# Antibody Fv substitutions at the interface with a 4Fe-4S ferredoxin-type protein

The target is a 4Fe-4S ferredoxin-type domain-containing protein from a Deltaproteobacteria bacterium.

Target sequence: MLRKEILIFSERCCGCLLCELICSATNRNAFSPEEAFISVRPDPRGAYFTVQRKEGCKGCGRCVEACPTGALVFEEAA

Starting Fv, numbered sequentially along each chain: VH: EVQLVESGGGLVRPGRSLRLSCTVSGFTFSDYSMSWVRQAPGKGLEWISFIRTKKKGGTKEYAASVKGRFTISRDDSKNIAYLQMNSLKTEDTAVYYCTREEKQRTGKFLFYAMDVWGQGTTVTVSS VL: DIQMTQSPSSLSASVGDRVTITCRTSQDILRFLAWYQQKPGKAPKLLIFDTSRLETGVPSRFSGSGSGTVFTLTISSLQPEDFAAYYCQQDLYWPTTFGQGTRLEIK

A model of the two together, with the target as the first chain:
């Protein structure tokens, strides 16, 4: 159990997919972004992305470490 | 200045209870989470309990070694944190420190640092 | 629970020496490591948090580095007042845990 929360600010996401890659490598022992516990989807019509944590995420935080833009952040738990 | 003072330690027999107090001054107590850390004679540091600010829900956490026997609490109006220790064992013999947990942010990362410690109060549990 | 193992458990060194203490963790804690100094008969004092950030008032001869599961505390030029026990602590998981300590003696 983490002492901190992972928050998502999708508006800061640049679409690099590093979070998906590191999550699948760390938690699935596989290079398979679609099996990651985090997903990044482009907006069909815009320059925006949607970032979501999936069911099964244990909150290891490697995605926060990998994120270059601050779309994923550690914050105080409630 | 910023100060934490523990009290309530003493010599007790196994199975008995003690209540430790941590009196704070020099800062706004209600803005800070607090922890208790103990140190057995000649041994290292062991975190045992945490209480979050009431603004963030007053959440409590315990080490497995004390869970169910110890209860942390706070009275923000009196600037006191408490540790109620029930069913004391000889293994609970230690110096007990209260600590202030300060939030420290570095970009995407948040660290809780135990930046202020009291001088400790000694609890001895022996037959 | 995250096990924190320090090495060495104790060491002696001379004033002016460079000293390195290692903390190894049983699980990846990213960068969420702190170091504390405890002088005999005193409460612990925070030295470093977030692996390498010095707490206010801590001399610049102290430094920290590492990531993941291996971290180091370095004192670049040992001073007589550095005689103490040193503890690492991980701040990522409940329960927060400390290493067993390293006792530093000055020759």
């Amino acid at each position: 159990m983490l002492r901190k929360e992972i928050l998502i600010f999708s508006e800061r996401c640049c679409g690099c997919l590093l979070c998906e890659l590191i999550c699948s490598a760390t938690n699935r022992n596989a290079f398979s972004p679609e099996e990651a516990f985090i997903s990044v989807r482009p907006d069909p019509r815009g320059a925006y992305f949607t970032v979501q944590r999936k069911e099964g995420c244990k909150g290891c935080g490697r995605c926060v470490e990998a994120c270059p833009t601050g779309a994923l952040v550690f914050e105080e738990a409630a | 200045e910023v100060q934490l003072v523990e009290s309530g330690g003493g010599l007790v027999r196994p199975g008995r209870s003690l209540r430790l107090s941590c009196t704070v001054s020099g800062f706004t107590f209600s803005d800070y989470s607090m922890s208790w850390v103990r140190q057995a004679p000649g041994k290292g540091l062991e975190w045992i309990s945490f209480i979050r600010t009431k603004k963030k829900g007053g959440t409590k956490e315990y080490a497995a070694s004390v869970k169910g026997r110890f209860t942390i609490s706070r009275d923000d109006s009196k600037n006191i944190a408490y540790l109620q220790m029930n069913s004391l064992k000889t293994e609970d013999t230690a110096v007990y420190y209260c600590t202030r947990e300060e939030k420290q942010r570095t970009g995407k990362f948040l660290f809780y640092a135990m930046d202020v410690w009291g001088q400790g109060t000694t609890v001895t549990v022996s037959s | 629970d995250i096990q924190m193992t320090q090495s060495p458990s104790s060491l002696s060194a001379s004033v002016g020496d460079r000293v390195t203490i290692t903390c190894r963790t049983s699980q990846d804690i990213l960068r969420f490591l702190a170091w504390y100094q405890q002088k005999p008969g005193k409460a612990p004092k925070l030295l470093i948090f977030d692996t390498s950030r010095l707490e206010t008032g801590v001399p610049s001869r102290f430094s920290g580095s590492g990531s993941g599961t291996v971290f180091t505390l370095t004192i670049s030029s040992l001073q007589p007042e550095d005689f103490a026990a040193y503890y690492c602590q991980q701040d990522l998981y409940w329960p927060t845990t400390f290493g067993q300590g390293t006792r530093l003696e000055i020759k």

All structures and effects on binding described here come from computation, not experiment.

## Heavy-chain CDR3 and neighbouring light-chain positions

Heavy-chain Arg105His with light-chain Phe32Tyr underperforms the starting design in silico. Arg105 forms a salt bridge with target Glu75 and a hydrogen bond to the target Phe74 backbone, whereas the shorter histidine only grazes them. Light-chain Tyr32 still rests against target Lys4 and Phe74, so the heavy-chain change is the likelier cause. The starting design remains the current lead.

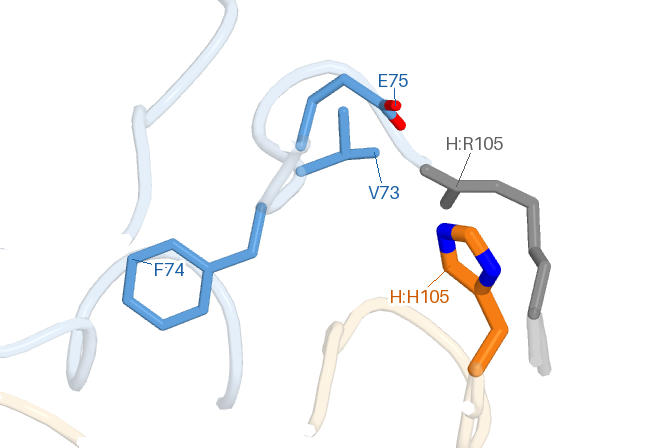
Heavy-chain Arg105His beside target Val73, Phe74 and Glu75, with the old side chain in gray, the new one in orange and target residues in blue. Dashes in these pictures mark polar contacts in a single prediction; only those that persist from model to model count as bonds in the text.

Heavy-chain Phe109Tyr with light-chain Leu92Lys is expected to enhance affinity. Light-chain Lys92 gives up leucine's contact with target Phe74 but keeps those with Leu2 and Arg3, and adds hydrogen bonds to the backbone of target Gly59 and Cys60. Heavy-chain Tyr109 retains target Phe74 while losing Val64 and Glu65. A long, amine-tipped side chain suits exposed backbone carbonyls, which may explain the gain, although neither substitution is isolated. Both carry forward into the current lead.

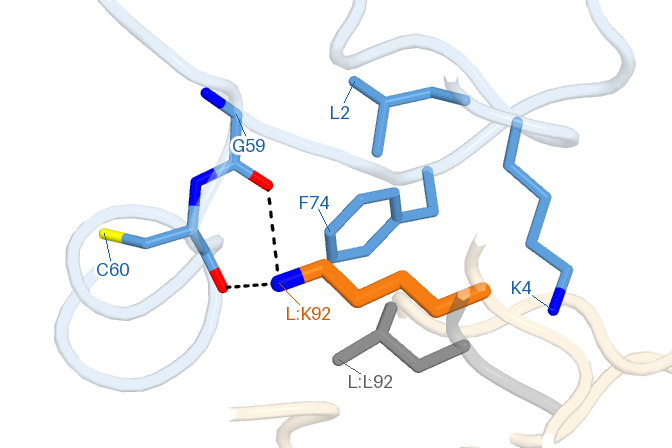
Light-chain Leu92Lys among target Leu2, Lys4, Gly59, Cys60 and Phe74.

With heavy-chain Gly107Trp and Phe111His added, the modelled interaction gets stronger. Gly107 has no stable contact, but tryptophan lies against target Pro68 and Thr69, and heavy-chain Tyr109 now reaches target Val64. Position 111 only brushes target Lys4 with either side chain. Indole packs well against proline, so the newly covered surface plausibly outweighs a lost salt bridge between light-chain Asp91 and target Arg3. This design becomes the current lead.

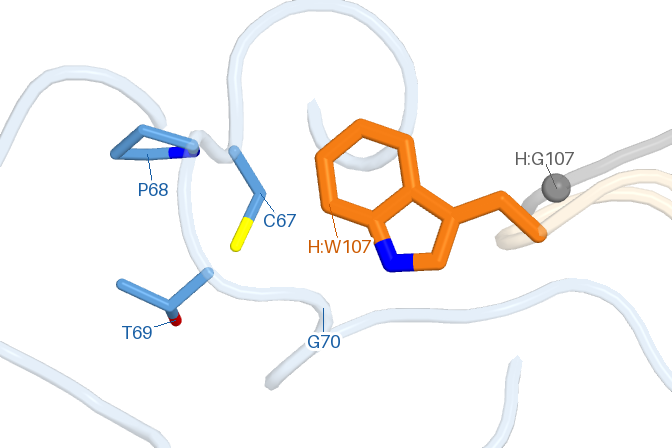
Heavy-chain Gly107Trp beside the target loop from Cys67 to Gly70.

Heavy-chain Lys108Pro with Tyr112Gly underperforms the current lead by a wide margin in silico, and no reliable pose emerges. In the lead, Lys108 hydrogen-bonds to the backbone of target Val64, Glu65 and Cys67 and pairs its own backbone with target Phe74. Tyr112 lies against target Arg3 and Lys4 and hydrogen-bonds to Glu76. Proline has no amine or backbone NH to donate, and glycine has no side chain, so either could be responsible.

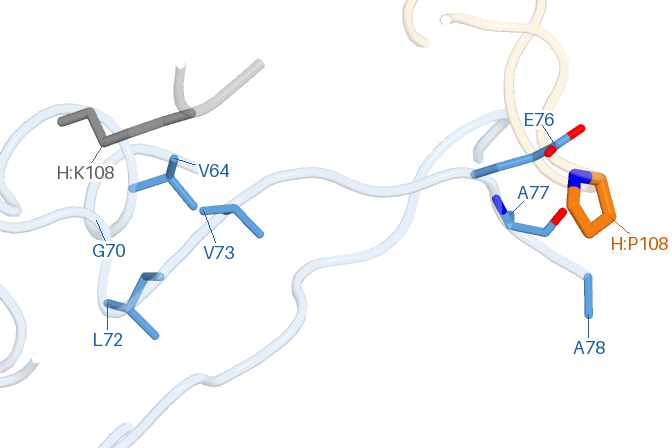
Heavy-chain Lys108Pro laid onto the earlier design's pose, near target Val64, Gly70, Leu72 and Val73.

Heavy-chain Lys108Tyr with Tyr109Asn is expected to reduce affinity sharply. Neither new residue keeps a stable contact, and the loss spreads along the loop: heavy-chain Lys103, Arg105 and Trp107 lose interactions with target Glu76, Phe74 and Pro68, respectively. A bulky ring probably cannot replace an ammonium group among the carbonyls at the end of the target's helix, while asparagine offers little nonpolar surface to target Val64 and Phe74.

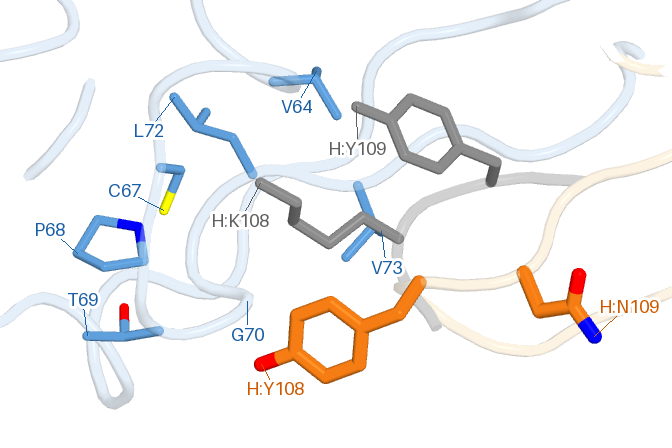
Heavy-chain Lys108Tyr and Tyr109Asn near target Val64, Cys67, Pro68, Gly70 and Val73.

## Light-chain loops and the target's terminal segments

The modelled interaction gets much weaker with light-chain Leu30Gly and Thr96Ile. Leu30 nestles against target Gly61, Arg62, Glu65 and Phe74, whereas glycine keeps only a marginal contact with Glu65. Light-chain Asp28 also ends up near target Glu65, a like charge. Ile96 makes fuller contact with target Arg3 than threonine does, which points to the missing leucine as the likelier problem.

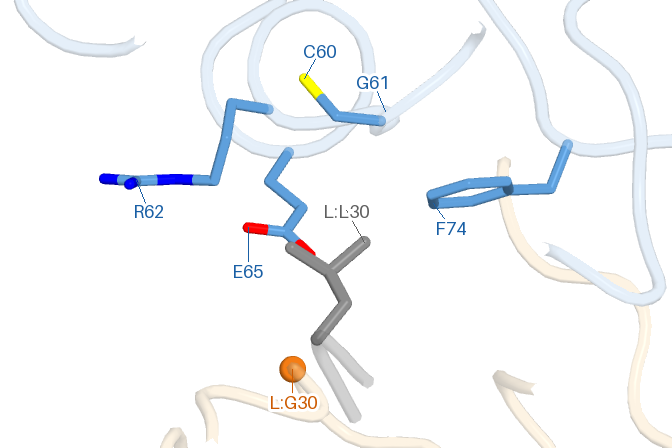
Light-chain Leu30Gly facing target Gly61, Arg62, Glu65 and Phe74.

Light-chain Leu30Pro with Asp91Tyr also underperforms heavily in silico, leaving the binding mode uncertain. Proline constrains CDR1 and lacks leucine's reach, while tyrosine cannot reproduce the salt bridge from Asp91 to target Lys4. Both packing and charge pairing are probably compromised, but their shares cannot be separated.

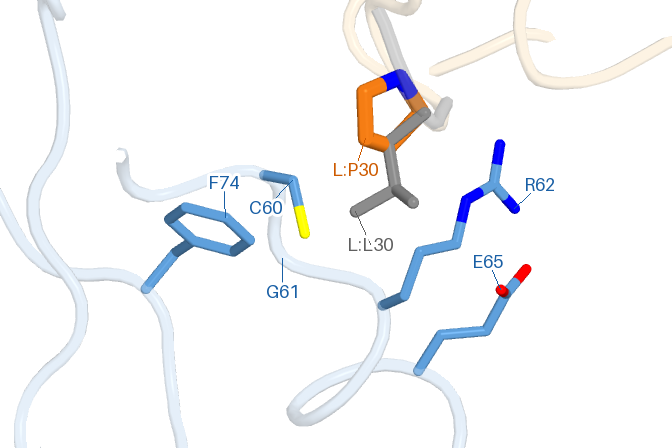
Light-chain Leu30Pro laid onto the earlier design's pose, near target Gly61, Arg62, Glu65 and Phe74.

Heavy-chain Lys103His with Arg105Asn is expected to reduce affinity. The original residues form salt bridges with target Glu76 and Glu75, respectively. His103 scarcely reaches Glu76, and Asn105 has no persistent contact, so the hydrogen bond to target Phe74 goes too. Although heavy-chain Lys56 now pairs with target Glu76, this acidic stretch appears to prefer long, positive side chains in CDR3.

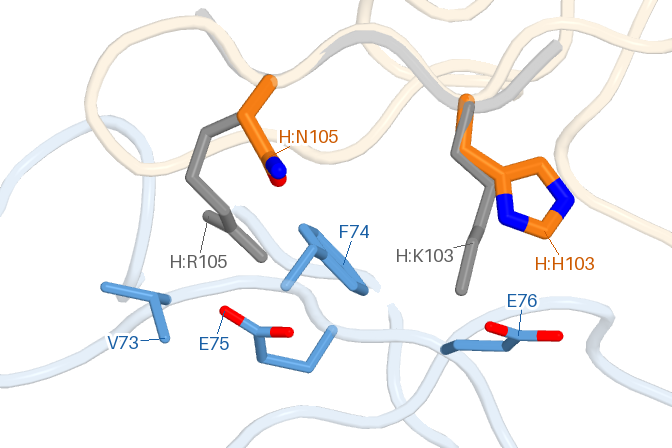
Heavy-chain Lys103His and Arg105Asn along target Val73 to Glu76.

Combining heavy-chain Tyr112Asp with light-chain Leu30Gly makes the modelled interaction far weaker, and the Fv cannot be placed with confidence. Aspartate might complement target Arg3 and Lys4, but it lacks tyrosine's flat surface and could repel target Glu76. Since Leu30Gly also appears in an earlier poor design, the aspartate's own cost is unclear.

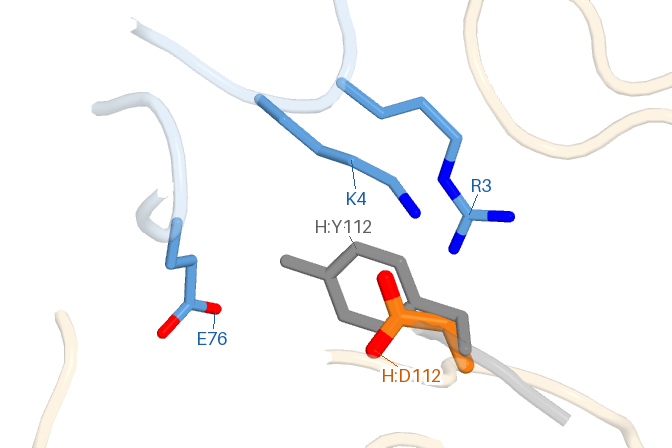
Heavy-chain Tyr112Asp laid onto the earlier design's pose, near target Arg3, Lys4 and Glu76.

Heavy-chain Tyr112Arg with light-chain Asp91Phe is expected to reduce affinity greatly, again without a dependable pose. In the current lead, both positions contact target Arg3 and Lys4. Adding a positive charge while removing the aspartate that pairs with Lys4 probably makes this basic patch repulsive.

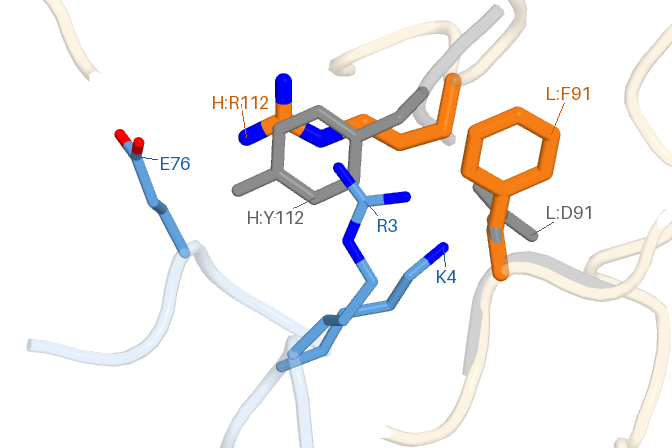
Heavy-chain Tyr112Arg and light-chain Asp91Phe laid onto the earlier design's pose, near target Arg3, Lys4 and Glu76.

A design carrying light-chain Phe32Trp and Tyr93Ile underperforms markedly in silico. Trp32 meets target Lys4 and Phe74 as phenylalanine does, and Ile93 keeps tyrosine's contact with target Leu2 while adding Met1. Elsewhere, heavy-chain Tyr109 loses target Val64 and heavy-chain Leu110 gains target Lys4. These modest shifts do not explain so large a drop.

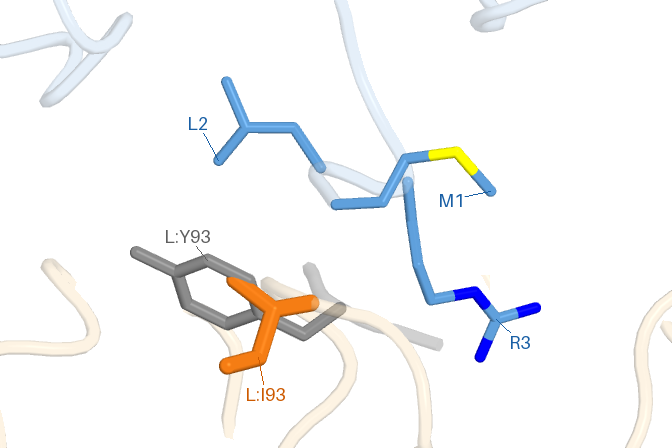
Light-chain Tyr93Ile beside target Met1, Leu2 and Arg3.

With heavy-chain Arg105Lys and light-chain Lys92Leu, the modelled interaction gets weaker. Lys105 preserves the salt bridge to target Glu75 but not the hydrogen bond to the target Phe74 backbone. The restored Leu92 packs against target Lys4 and Phe74 but gives up the hydrogen bond to Cys60. Each substitution removes a bond to the target's backbone, suggesting that retained charge and extra packing do not compensate.

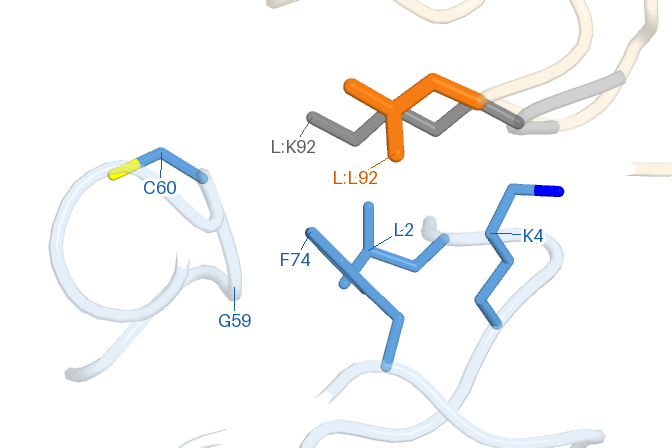
Light-chain Lys92Leu among target Leu2, Lys4, Gly59, Cys60 and Phe74.

Heavy-chain Arg105Tyr with Tyr109His underperforms the current lead in silico. Tyr105 lies against target Glu75 and hydrogen-bonds to it, but supplies neither the salt bridge nor the bond to target Phe74. The smaller His109 keeps target Phe74 and loses Val64. Every replacement tried for Arg105 lacks its backbone hydrogen bond, which may be a shared weakness, though each comes with a second substitution.

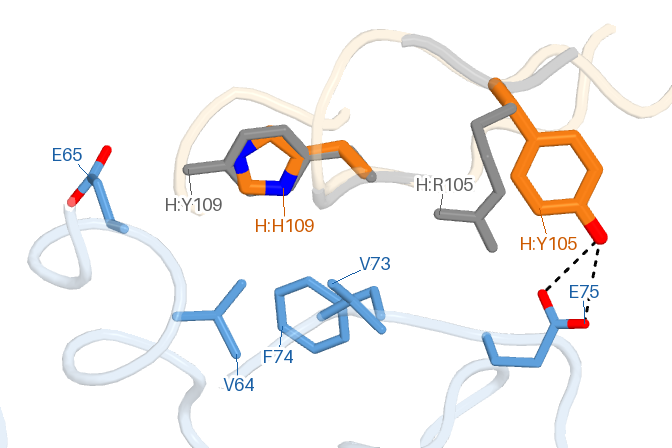
Heavy-chain Arg105Tyr and Tyr109His near target Val64, Glu65, Phe74 and Glu75.

Reduced affinity is expected for light-chain Lys92Tyr with Trp94Gln. Tyr92 keeps lysine's contacts, including the hydrogen bond to target Cys60, and adds target Lys4. Gln94 preserves tryptophan's contacts with target Met1 and Arg3 and adds a hydrogen bond to Arg3. These local contacts do not account for the result, although heavy-chain Tyr112 loses its packing against target Arg3 and Lys4, and heavy-chain Tyr109 loses target Val64.

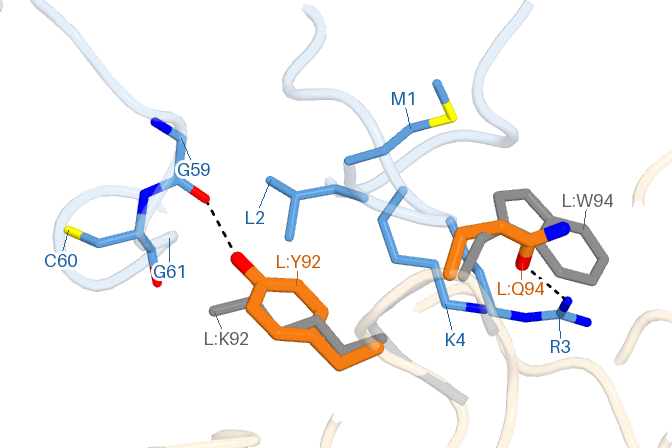
Light-chain Lys92Tyr and Trp94Gln near target Met1 to Lys4 and Gly59 to Gly61.

## Heavy-chain CDR3 and light-chain CDR1 around the target's strands

Heavy-chain Tyr112Arg with light-chain Asp28Pro makes the modelled interaction much weaker and yields no trustworthy pose. Proline removes the salt bridge from Asp28 to target Arg62, and arginine would again bring positive charge near target Arg3 and Lys4. Glycine, aspartate and arginine at heavy-chain 112 all accompany an uncertain pose, consistent with a need for the aromatic ring, although none is tested alone.

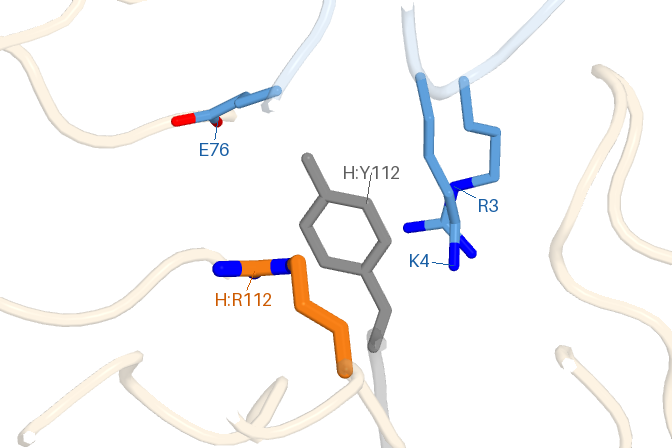
Heavy-chain Tyr112Arg laid onto the earlier design's pose, near target Arg3, Lys4 and Glu76.

Heavy-chain Gln104Arg with Leu110Ile outperforms the current lead in silico. Position 104 has no stable contact before or after. Ile110 keeps the hydrogen bond from its backbone to target Lys4, and its packing shifts from target Glu75 and Glu76 to Lys4, Phe74 and Glu75. The branched side chain may fit better between the target's strands, and Arg104 could attract the glutamates from a distance, but neither effect is isolated. Both substitutions carry forward, despite lost hydrogen bonds from heavy-chain Tyr112 to target Glu76 and from the light-chain Asp91 backbone to target Lys4.

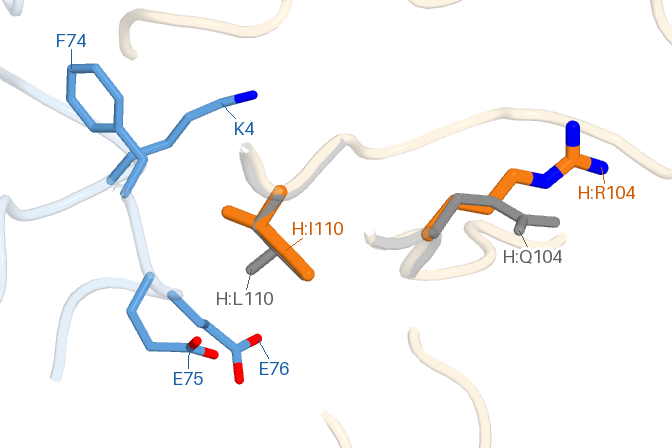
Heavy-chain Gln104Arg and Leu110Ile with target Lys4, Phe74, Glu75 and Glu76.

Heavy-chain Lys108Pro with light-chain Leu30Gly is expected to reduce affinity severely, and no convincing pose is found. The pair removes both the lysine's hydrogen bonds to target Val64, Glu65 and Cys67 and the leucine's packing against target Gly61, Arg62 and Phe74. The outcome agrees with every earlier design altering either position, and the current lead stands.

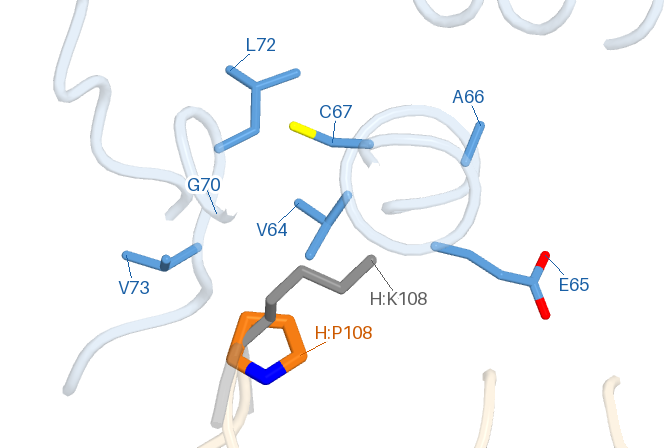
Heavy-chain Lys108Pro laid onto the earlier design's pose, near target Val64 to Cys67, Gly70 and Val73.

## The resulting interface

The best design carries heavy-chain Gln104Arg, Gly107Trp, Phe109Tyr, Leu110Ile and Phe111His, together with light-chain Leu92Lys. It far outperforms the starting Fv in silico, and its interface is predicted with confidence.

Its sequence is: VH: EVQLVESGGGLVRPGRSLRLSCTVSGFTFSDYSMSWVRQAPGKGLEWISFIRTKKKGGTKEYAASVKGRFTISRDDSKNIAYLQMNSLKTEDTAVYYCTREEKRRTWKYIHYAMDVWGQGTTVTVSS VL: DIQMTQSPSSLSASVGDRVTITCRTSQDILRFLAWYQQKPGKAPKLLIFDTSRLETGVPSRFSGSGSGTVFTLTISSLQPEDFAAYYCQQDKYWPTTFGQGTRLEIK

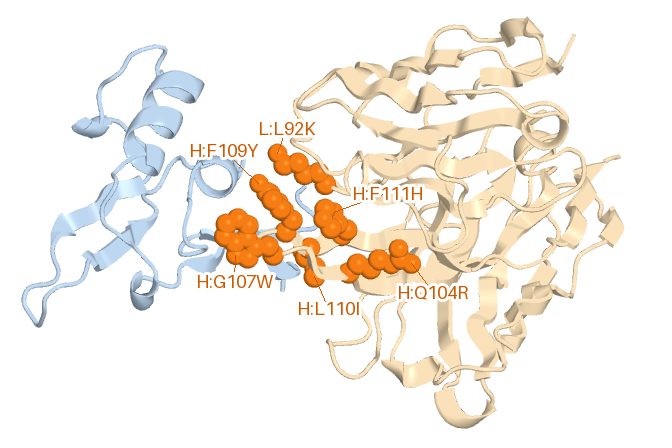
The whole final complex, with the target in pale blue, the binder in pale orange and side chains that differ from the start as orange spheres.

The predictions favor a binder that satisfies the target's exposed backbone: lysine at heavy-chain 108 for Val64, Glu65 and Cys67, arginine at heavy-chain 105 for Phe74, and lysine at light-chain 92 for Cys60. They also favor nonpolar packing around target Phe74, from light-chain Leu30 and Phe32 and heavy-chain Tyr109 and Ile110, with heavy-chain Trp107 covering target Pro68 and Thr69.

Favored designs match charge locally. Heavy-chain Arg52, Lys103 and Arg105 meet target Glu75 and Glu76, while heavy-chain Glu101 and light-chain Asp91 and Asp28 pair with target Arg3, Lys4 and Arg62, respectively. Heavy-chain Tyr112 bridges the basic and acidic patches.

Because the substitutions come in pairs, these preferences are inferences. The predictions argue most strongly against glycine or proline at light-chain 30, aromatics at light-chain 91, and replacing heavy-chain Lys108 or Tyr112. They also disfavor light-chain Phe32Trp with Tyr93Ile, even though that pair preserves its local contacts.